An arginine flanked by a glutamate and a valine juts from a helix of the target, a DinB-like domain-containing protein from Chloroflexota. The site runs from this helix across neighbouring strands and loops, and the starting design is a 67-residue minibinder that meets it with two helices.

Target sequence: MSSTSPTIERALTQLAETPTRIAVLTADLSAEVLQIRPTSDEWSANEVLAHLRACADVWGNCIMRIIKEDQPAWRAISPRTWIKRTDYPEQEFRPSLLAFTTQRAALLAVLSPLPIDAWERSARVSTVGKVLEPTVLSYVERLVVHERPHIKQIEQIGQTMQM

Starting binder: MTIEEAIKELKDIQKDLFKVYREIKKAVRRGELTKEEGLYFTFNLENLAVEVAEIIEDLEKALKAQQ

In silico complex, binder last:
């Protein structure tokens, strides 16, 4: 029997809600609208989703390494560097959202059974001149706080395009 | 400015990003920011520092290719 803190339970609930919130916010938007940038300097809903997938790849891989390896160490990579190695921005929105939803379910399946002490396991992540010591919990918290403004960004795109 | 000088400046920028990172953590302890706000700002600063490091690495590779 596993024990889960209220902070962890809240974070897992919020992570589970992200794909559902995006689906609701975009349900009435055409494929054409989902691909349109509001301005040349702003992402389309599809590009925001692609960014969310790339972030979940990068930080999800970090989580998996901490779980599987004892005191792992690696060089940091940004999601904006990682996304260039994908075709996420070129995919259609609905298949892309399904892939994101599947990716999120897979992450939650790994996180849900973790014993509470595993959440404090850490890595040594190097940047130029500084070594960071993130934990499973800190990566999960990063996903939660990172995704929230992007959900709002998608909401705002839908409101602008339908008003 | 030379490529070597640009790399030095970028390393200083990264140091300054981490200085601001620490100040944000202090602001949360003083109650000037919520815990959630602090996490948001510090994660964004950390990601910026990683992006700066990636630029430094690319510049270092460009220098090596000229030799």
């Amino acid at each position: 029997m596993s024990s889960t803190s209220p902070t962890i339970e809240r974070a897992l609930t919020q992570l589970a809600e992200t794909p559902t919130r995006i689906a609701v916010l975009t349900a009435d938007l055409s494929a054409e609208v989902l691909q349109i940038r509001p301005t040349s300097d702003e992402w389309s809903a599809n590009e925001v989703l692609a960014h969310l997938r790339a972030c979940a790849d990068v930080w999800g891989n970090c989580i998996m390494r901490i779980i599987k390896e004892d005191q792992p160490a690696w060089r940091a990579i940004s999601p904006r560097t990682w996304i260039k190695r994908t075709d996420y921005p070129e995919q259609e929105f609905r298949p892309s959202l399904l892939a994101f939803t599947t990716q999120r379910a897979a992450l939650l399946a790994v996180l849900s059974p973790l014993p509470i002490d595993a959440w404090e396991r850490s890595a040594r992540v190097s940047t130029v001149g500084k070594v960071l010591e993130p934990t499973v919990l800190s990566y999960v918290e990063r996903l939660v706080v990172h995704e929230r403004p992007h959900i709002k960004q998608i909401e705002q795109i839908g409101q602008t395009m339908q008003m | 400015m030379t490529i070597e000088e640009a790399i030095k400046e970028l390393k200083d920028i990264q140091k300054d990003l981490f200085k601001v990172y620490r100040e944000i953590k202090k602001a949360v302890r003083r109650g000037e920011l919520t815990k959630e706000e602090g996490l948001y700002f510090t994660f964004n600063l950390e990601n910026l520092a990683v992006e700066v490091a990636e630029i430094i690495e690319d510049l270092e590779k460009a220098l090596k290719a000229q030799q």

That arginine, target Arg142, touches Phe43 and forms a salt bridge with Glu46, both on the binder's second helix. Further along, binder Glu54 hydrogen-bonds to target Ser78 and Thr81, while the binder's first helix rests against target Val128, Lys130 and Leu132. All structures and binding effects here are computed, not measured. Each candidate is made from and compared with the current lead, initially the starting design.

## Candidate 1

Phe43→Tyr with Glu46→Met greatly reduces predicted binding. Tyr43 still touches target Arg142, but trades Glu141 and Val145 for Trp59 and a hydrogen bond to His146. Met46 stays against target Leu132 but cannot form the salt bridge to Arg142. Either the shifted ring or the lost charge could be responsible.

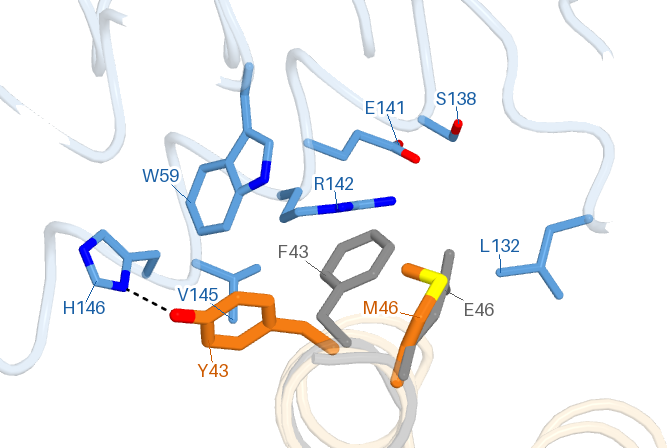
Phe43→Tyr and Glu46→Met near target Trp59, Arg142 and His146, with old side chains gray, new ones orange and target residues blue. Each close-up shows one of several predicted models, with close polar atoms joined by dashes; some don't hold up in repeat predictions, and the text doesn't count them.

## Candidate 2

Glu51→Asp and Glu54→Phe are together expected to hurt badly. Both glutamates lie against target Ser78 in the current lead, and the variant cannot be placed reliably. A phenyl ring cannot reproduce Glu54's hydrogen bonds to target Ser78 and Thr81, a plausible cause.

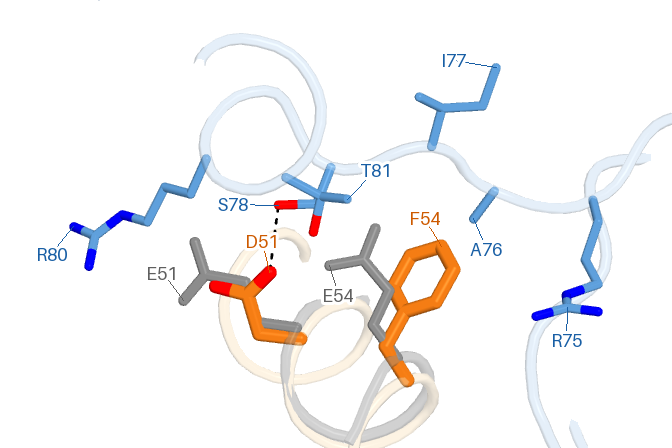
Glu54→Phe and Glu51→Asp beside target Ser78, Arg80 and Thr81.

## Candidate 3

With Phe18→Trp and Glu36→His, predicted binding is essentially unchanged. On the first helix, Trp18 covers target Lys130 and Leu132 as phenylalanine does. On the second, His36 exchanges a salt bridge to target Arg148 for contact with Val145, suggesting that the bridge is dispensable. Binder Lys11 and Ile56 lose touch with target Val128, and neither edit is kept.

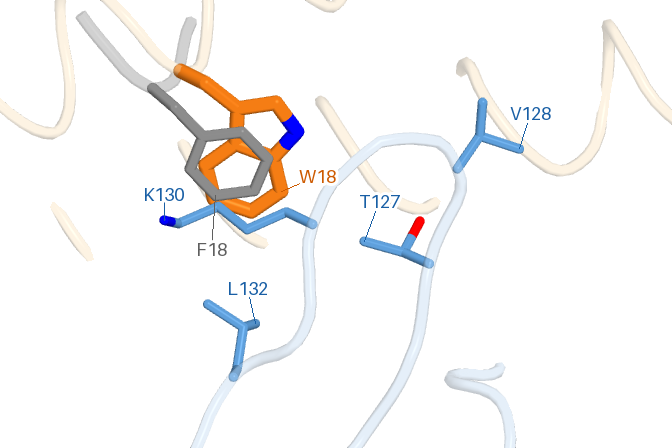
Phe18→Trp with target Lys130 and Leu132.

## Candidate 4

Glu46→Lys plus Glu54→Tyr sharply reduces predicted binding. No dependable binding geometry emerges, so the explanation rests on the old contacts. Lysine puts a positive charge where Glu46 pairs with target Arg142, and tyrosine is probably too bulky to copy Glu54's hydrogen bonds at target Ser78 and Thr81.

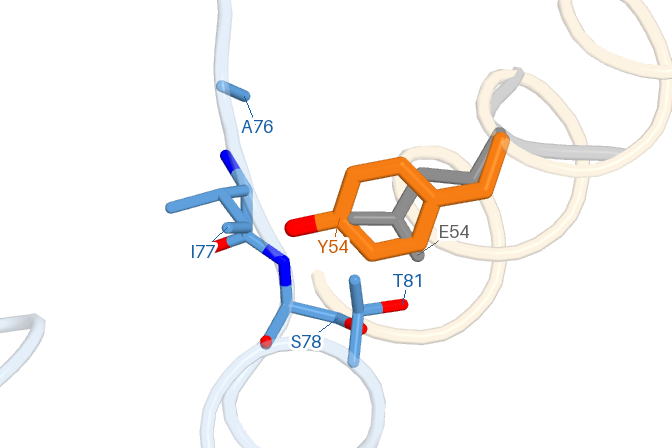
Glu54→Tyr, laid onto the earlier design's pose, near target Ser78 and Thr81.

## Candidate 5

Combining Phe18→Arg, Phe43→Trp and Glu46→Asp is expected to hurt severely, and leaves the binder's placement uncertain. Arg18 would bring like charge toward target Lys130, Trp43 may crowd the target helix around Arg142, and the shorter Asp46 may fail to reach that arginine. Their effects cannot be separated.

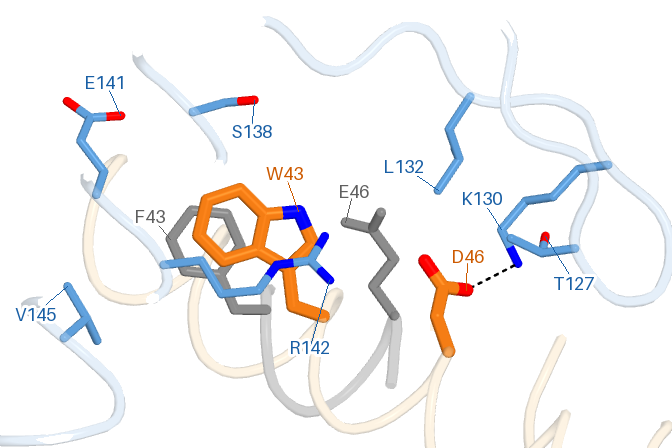
Phe43→Trp and Glu46→Asp among target Leu132, Glu141, Arg142 and Val145.

## Candidate 6

After Glu36→Gly, Leu39→Glu and Glu57→Pro, predicted binding is much reduced. The complex is too uncertain to read, but the edits remove the acids that pair with target Arg148 and Arg75 and put a negative charge where Leu39 touches target Glu141. Glycine and proline may also destabilize the binder's second helix.

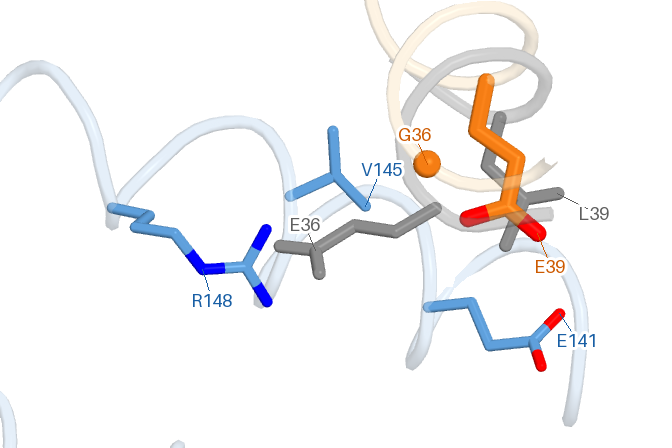
Leu39→Glu and Glu36→Gly near target Glu141, Val145 and Arg148.

## Candidate 7

Lys11→Trp, Lys35→Asn and Glu57→Tyr leave predicted binding about the same. Trp11 keeps the contact with target Val128 and adds Gly129, while Asn35 gives up a marginal contact with target Glu141. Tyr57 loses the salt bridge to target Arg75 but lies against both Arg75 and Val128, so added packing may offset the lost charge. The current lead stays.

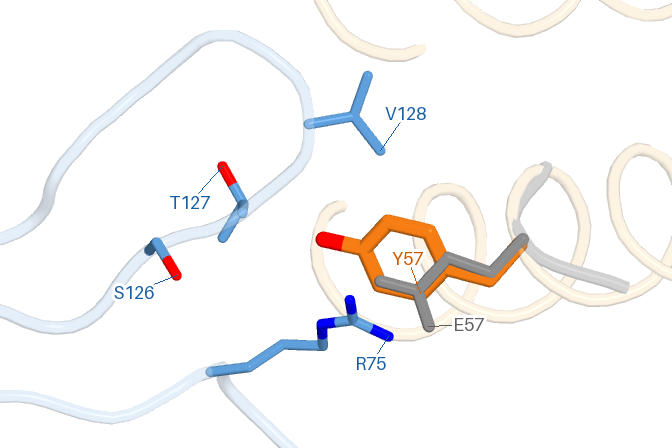
Glu57→Tyr beside target Arg75 and Val128.

## Candidate 8

Phe43→Asn, Glu51→Thr and Ala53→Leu bring a large reduction in predicted binding. The variant has no trustworthy position on the target. Small, polar asparagine probably cannot replace the ring spanning target Glu141, Arg142 and Val145. Leu53 may also crowd target Val128, and Thr51 changes a neighbour of target Ser78.

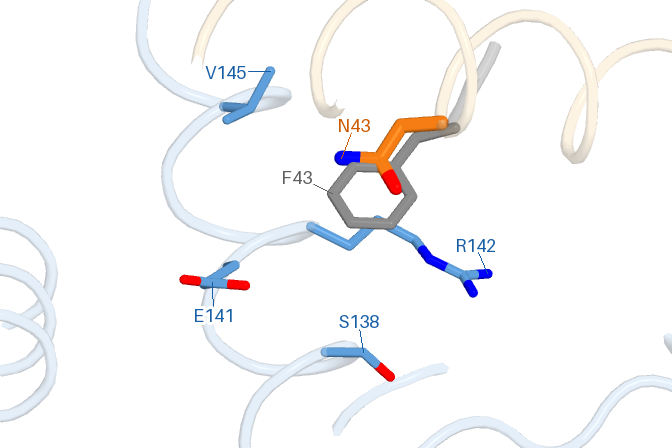
Phe43→Asn with target Glu141, Arg142 and Val145.

## Candidate 9

With Lys35→Arg and Val50→Ile, predicted binding is improved. Where Lys35 only grazes target Glu141, arginine forms a salt bridge, perhaps through its longer reach. Ile50 meets the same target residues as valine, Ala76, Ile77 and Ser78, and may fill the space beside this loop better. Neither second-helix edit is tested alone, and both pass into the current lead.

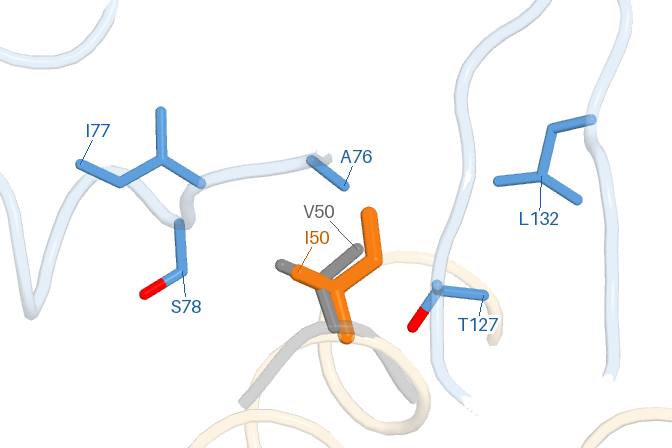
Val50→Ile beside target Ala76, Ile77 and Ser78.

## Candidate 10

Glu36→Tyr together with Glu51→Asp is expected to hurt. Tyr36 replaces the salt bridge to target Arg148 with packing against Val145 and Arg148. In the current lead, Glu51 pairs with target Arg80; Asp51 keeps that bridge and hydrogen-bonds to target Ser78. Binder Asn47 gains a hydrogen bond to target Arg142, but binder Glu54 loses one to Ser78 and binder Ile50 leaves target Ile77. Asp51 may be competing with Glu54 for the serine.

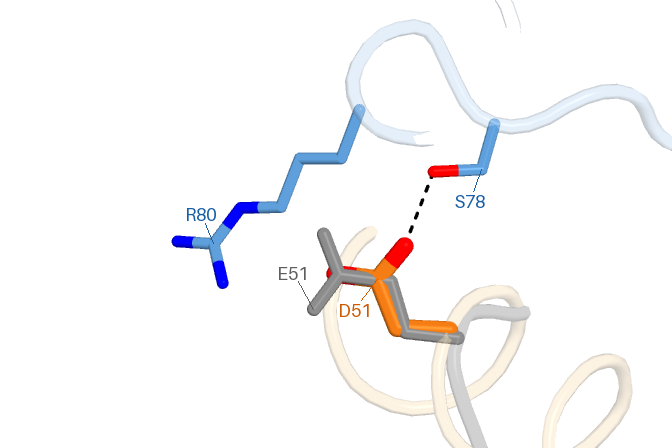
Glu51→Asp near target Ser78 and Arg80.

## Candidate 11

Leu39→Lys, Phe43→Gln and Ile50→Tyr reduce predicted binding steeply, and the new contacts cannot be assigned with confidence. Polar side chains replace the hydrophobic ones lying on the target helix around Glu141, which probably weakens packing. Tyrosine may also be too large for the space by target Ala76 and Ser78.

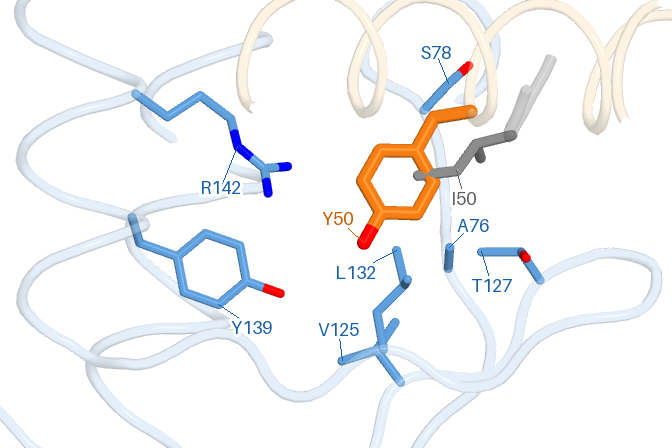
Ile50→Tyr among target Ala76, Ser78, Leu132 and Tyr139.

## Candidate 12

Arg35→Ala, Glu36→Asp and Ile56→Glu are expected to hurt greatly. Ala35 loses the salt bridge to target Glu141, whereas Asp36 retains the one to Arg148. Position 56 only skims target Val128 before and after, yet binder Gln14 loses its hydrogen bond to that valine's backbone. The missing Glu141 bridge probably contributes, though these contacts may not explain the whole drop.

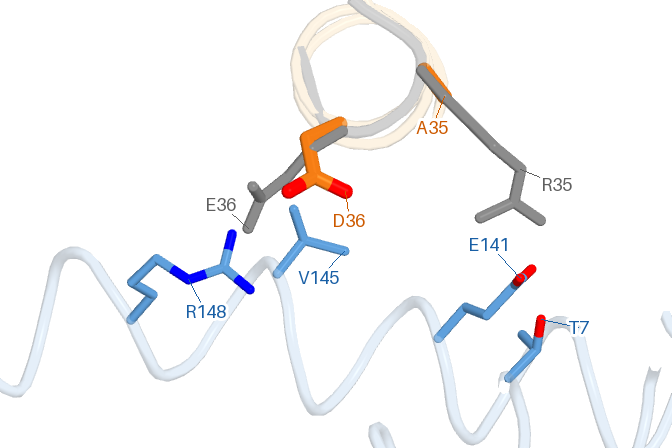
Glu36→Asp and Arg35→Ala near target Glu141 and Arg148.

## Candidate 13

Gln14→Phe, Asn47→Glu and Ala53→Gly are together expected to help. Phe14 gives up the backbone hydrogen bond to target Val128 but spreads over Thr127, Val128 and Lys130. Asn47 hardly reaches the target, whereas Glu47 lies against its Trp59 and forms a salt bridge with Arg142. Gly53 keeps only faint contact near target Val128, and binder Ile50 leaves target Ile77. The new ring and charge pair plausibly outweigh these losses, and all three edits join the current lead.

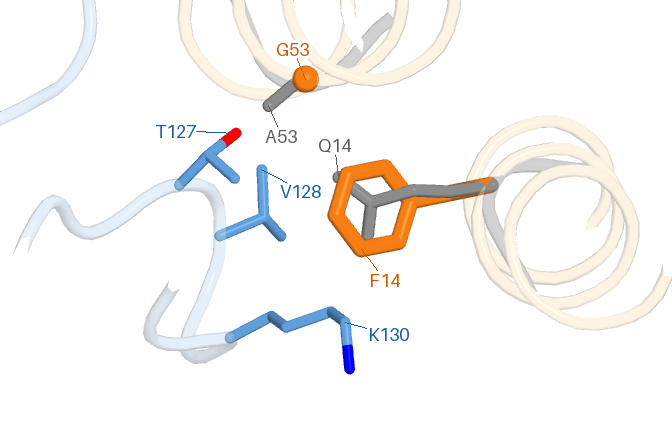
Gln14→Phe and Ala53→Gly beside target Thr127, Val128 and Lys130.

## Candidate 14

With Phe18→Lys and Ile50→Asn, predicted binding is heavily reduced, and no reliable arrangement of the complex is found. Lysine likely repels target Lys130, on which Phe18 rests. Asparagine puts a polar amide where Ile50 meets target Ala76, Ser78 and Leu132, a largely nonpolar setting that probably suits it poorly.

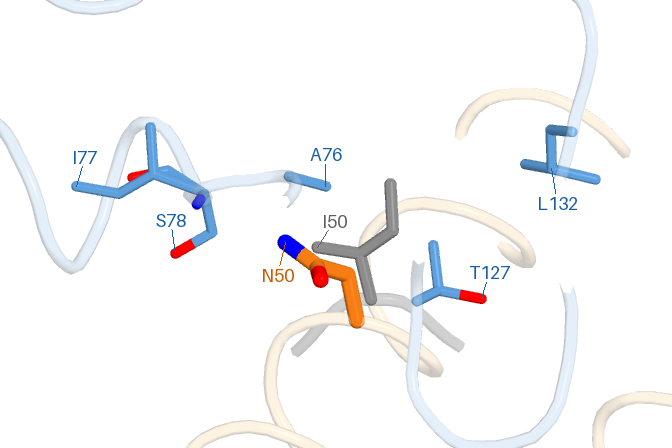
Ile50→Asn with target Ala76, Ser78 and Leu132.

## Candidate 15

Pairing Phe43→Gln with Glu51→Asp greatly reduces predicted binding. Gln43 still touches target Arg142 and Val145 but loses the ring's contacts with Ser138 and Glu141. Asp51 again keeps the bridge to target Arg80 and bonds to Ser78, while binder Glu54 loses a hydrogen bond to that serine and its packing against target Thr81. This echoes candidate 10 and supports the idea of competition.

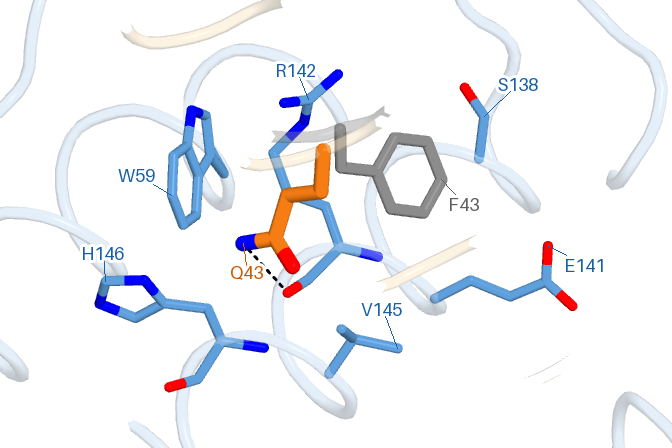
Phe43→Gln near target Ser138, Glu141, Arg142 and Val145.

## Candidate 16

Glu47→Val and Glu54→Thr are expected to hurt considerably. Val47 cannot pair with target Arg142 and only brushes Trp59. Thr54 makes no lasting contact, so the hydrogen bonds to target Ser78 and Thr81 disappear. Although threonine is polar, it seems too short to stand in for glutamate.

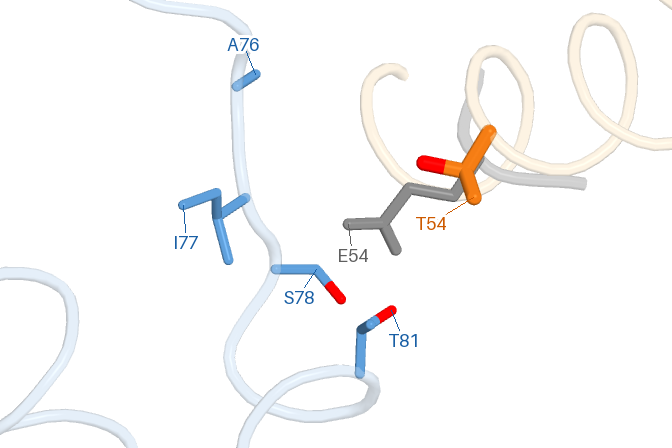
Glu54→Thr beside target Ser78 and Thr81.

## Candidate 17

After Phe43→Gln, Ile50→Val and Glu54→Met, predicted binding is sharply reduced. Gln43 again loses target Ser138 and Glu141, and Val50 retains only target Ala76. Met54 touches target Thr81 without hydrogen bonding. Binder Glu51 picks up a bond to target Ser78, but binder Glu47 loses its bridge to target Arg142, so the damage is probably shared among several positions.

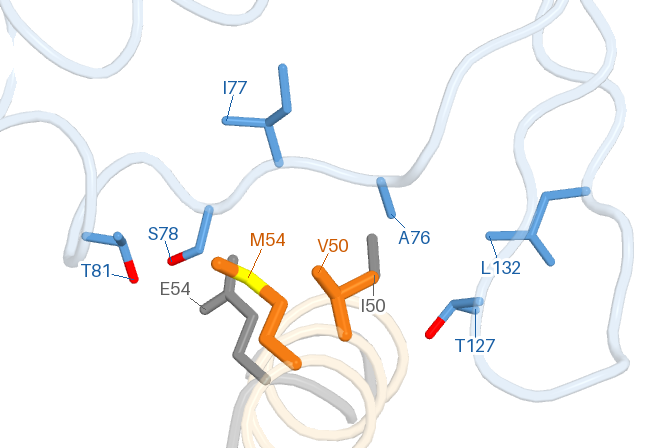
Glu54→Met and Ile50→Val near target Ala76, Ser78 and Thr81.

## The resulting design

Candidate 13 is the best overall, with predicted binding greatly improved over the start. It carries Gln14→Phe, Lys35→Arg, Asn47→Glu, Val50→Ile and Ala53→Gly.

Final binder: MTIEEAIKELKDIFKDLFKVYREIKKAVRRGELTREEGLYFTFNLEELAIEVGEIIEDLEKALKAQQ

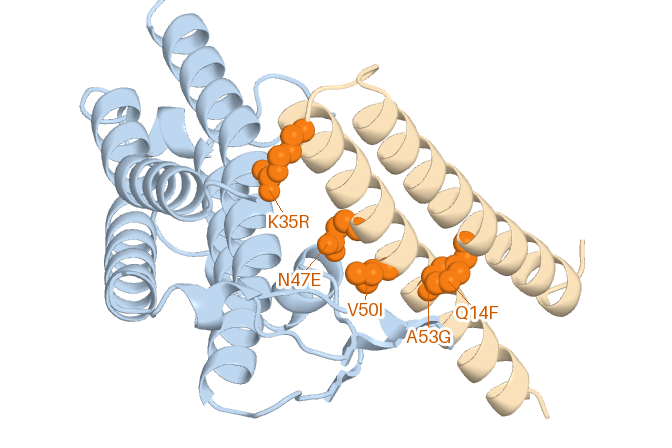
The whole final complex, with the target pale blue, the binder pale orange and side chains that differ from the start as orange spheres.

## What this target wants

The predictions favor hydrophobic packing bordered by matched charges, although edits always come in groups here and individual roles are inferred. Against the target helix, they favor binder Phe43 and Leu39 for packing, Glu46 and Glu47 to pair with target Arg142, and Arg35 to pair with target Glu141. Around target Ser78, they favor an aliphatic Ile50 and full-length glutamates on the binder: Glu54 to hydrogen-bond with target Ser78 and Thr81, and Glu51 to reach target Arg80. On the binder's first helix, aromatic rings at 14 and 18 suit the target surface from Thr127 to Leu132.

Binder positions 36 and 57 appear more tolerant, since each can lose its salt bridge in a candidate with unchanged predicted binding. The predictions disfavor every tested combination that replaces binder Phe43, Glu46 or Glu54, or shortens Glu51. They also argue against positive charge at 18, tyrosine or asparagine at 50, and proline in the second helix.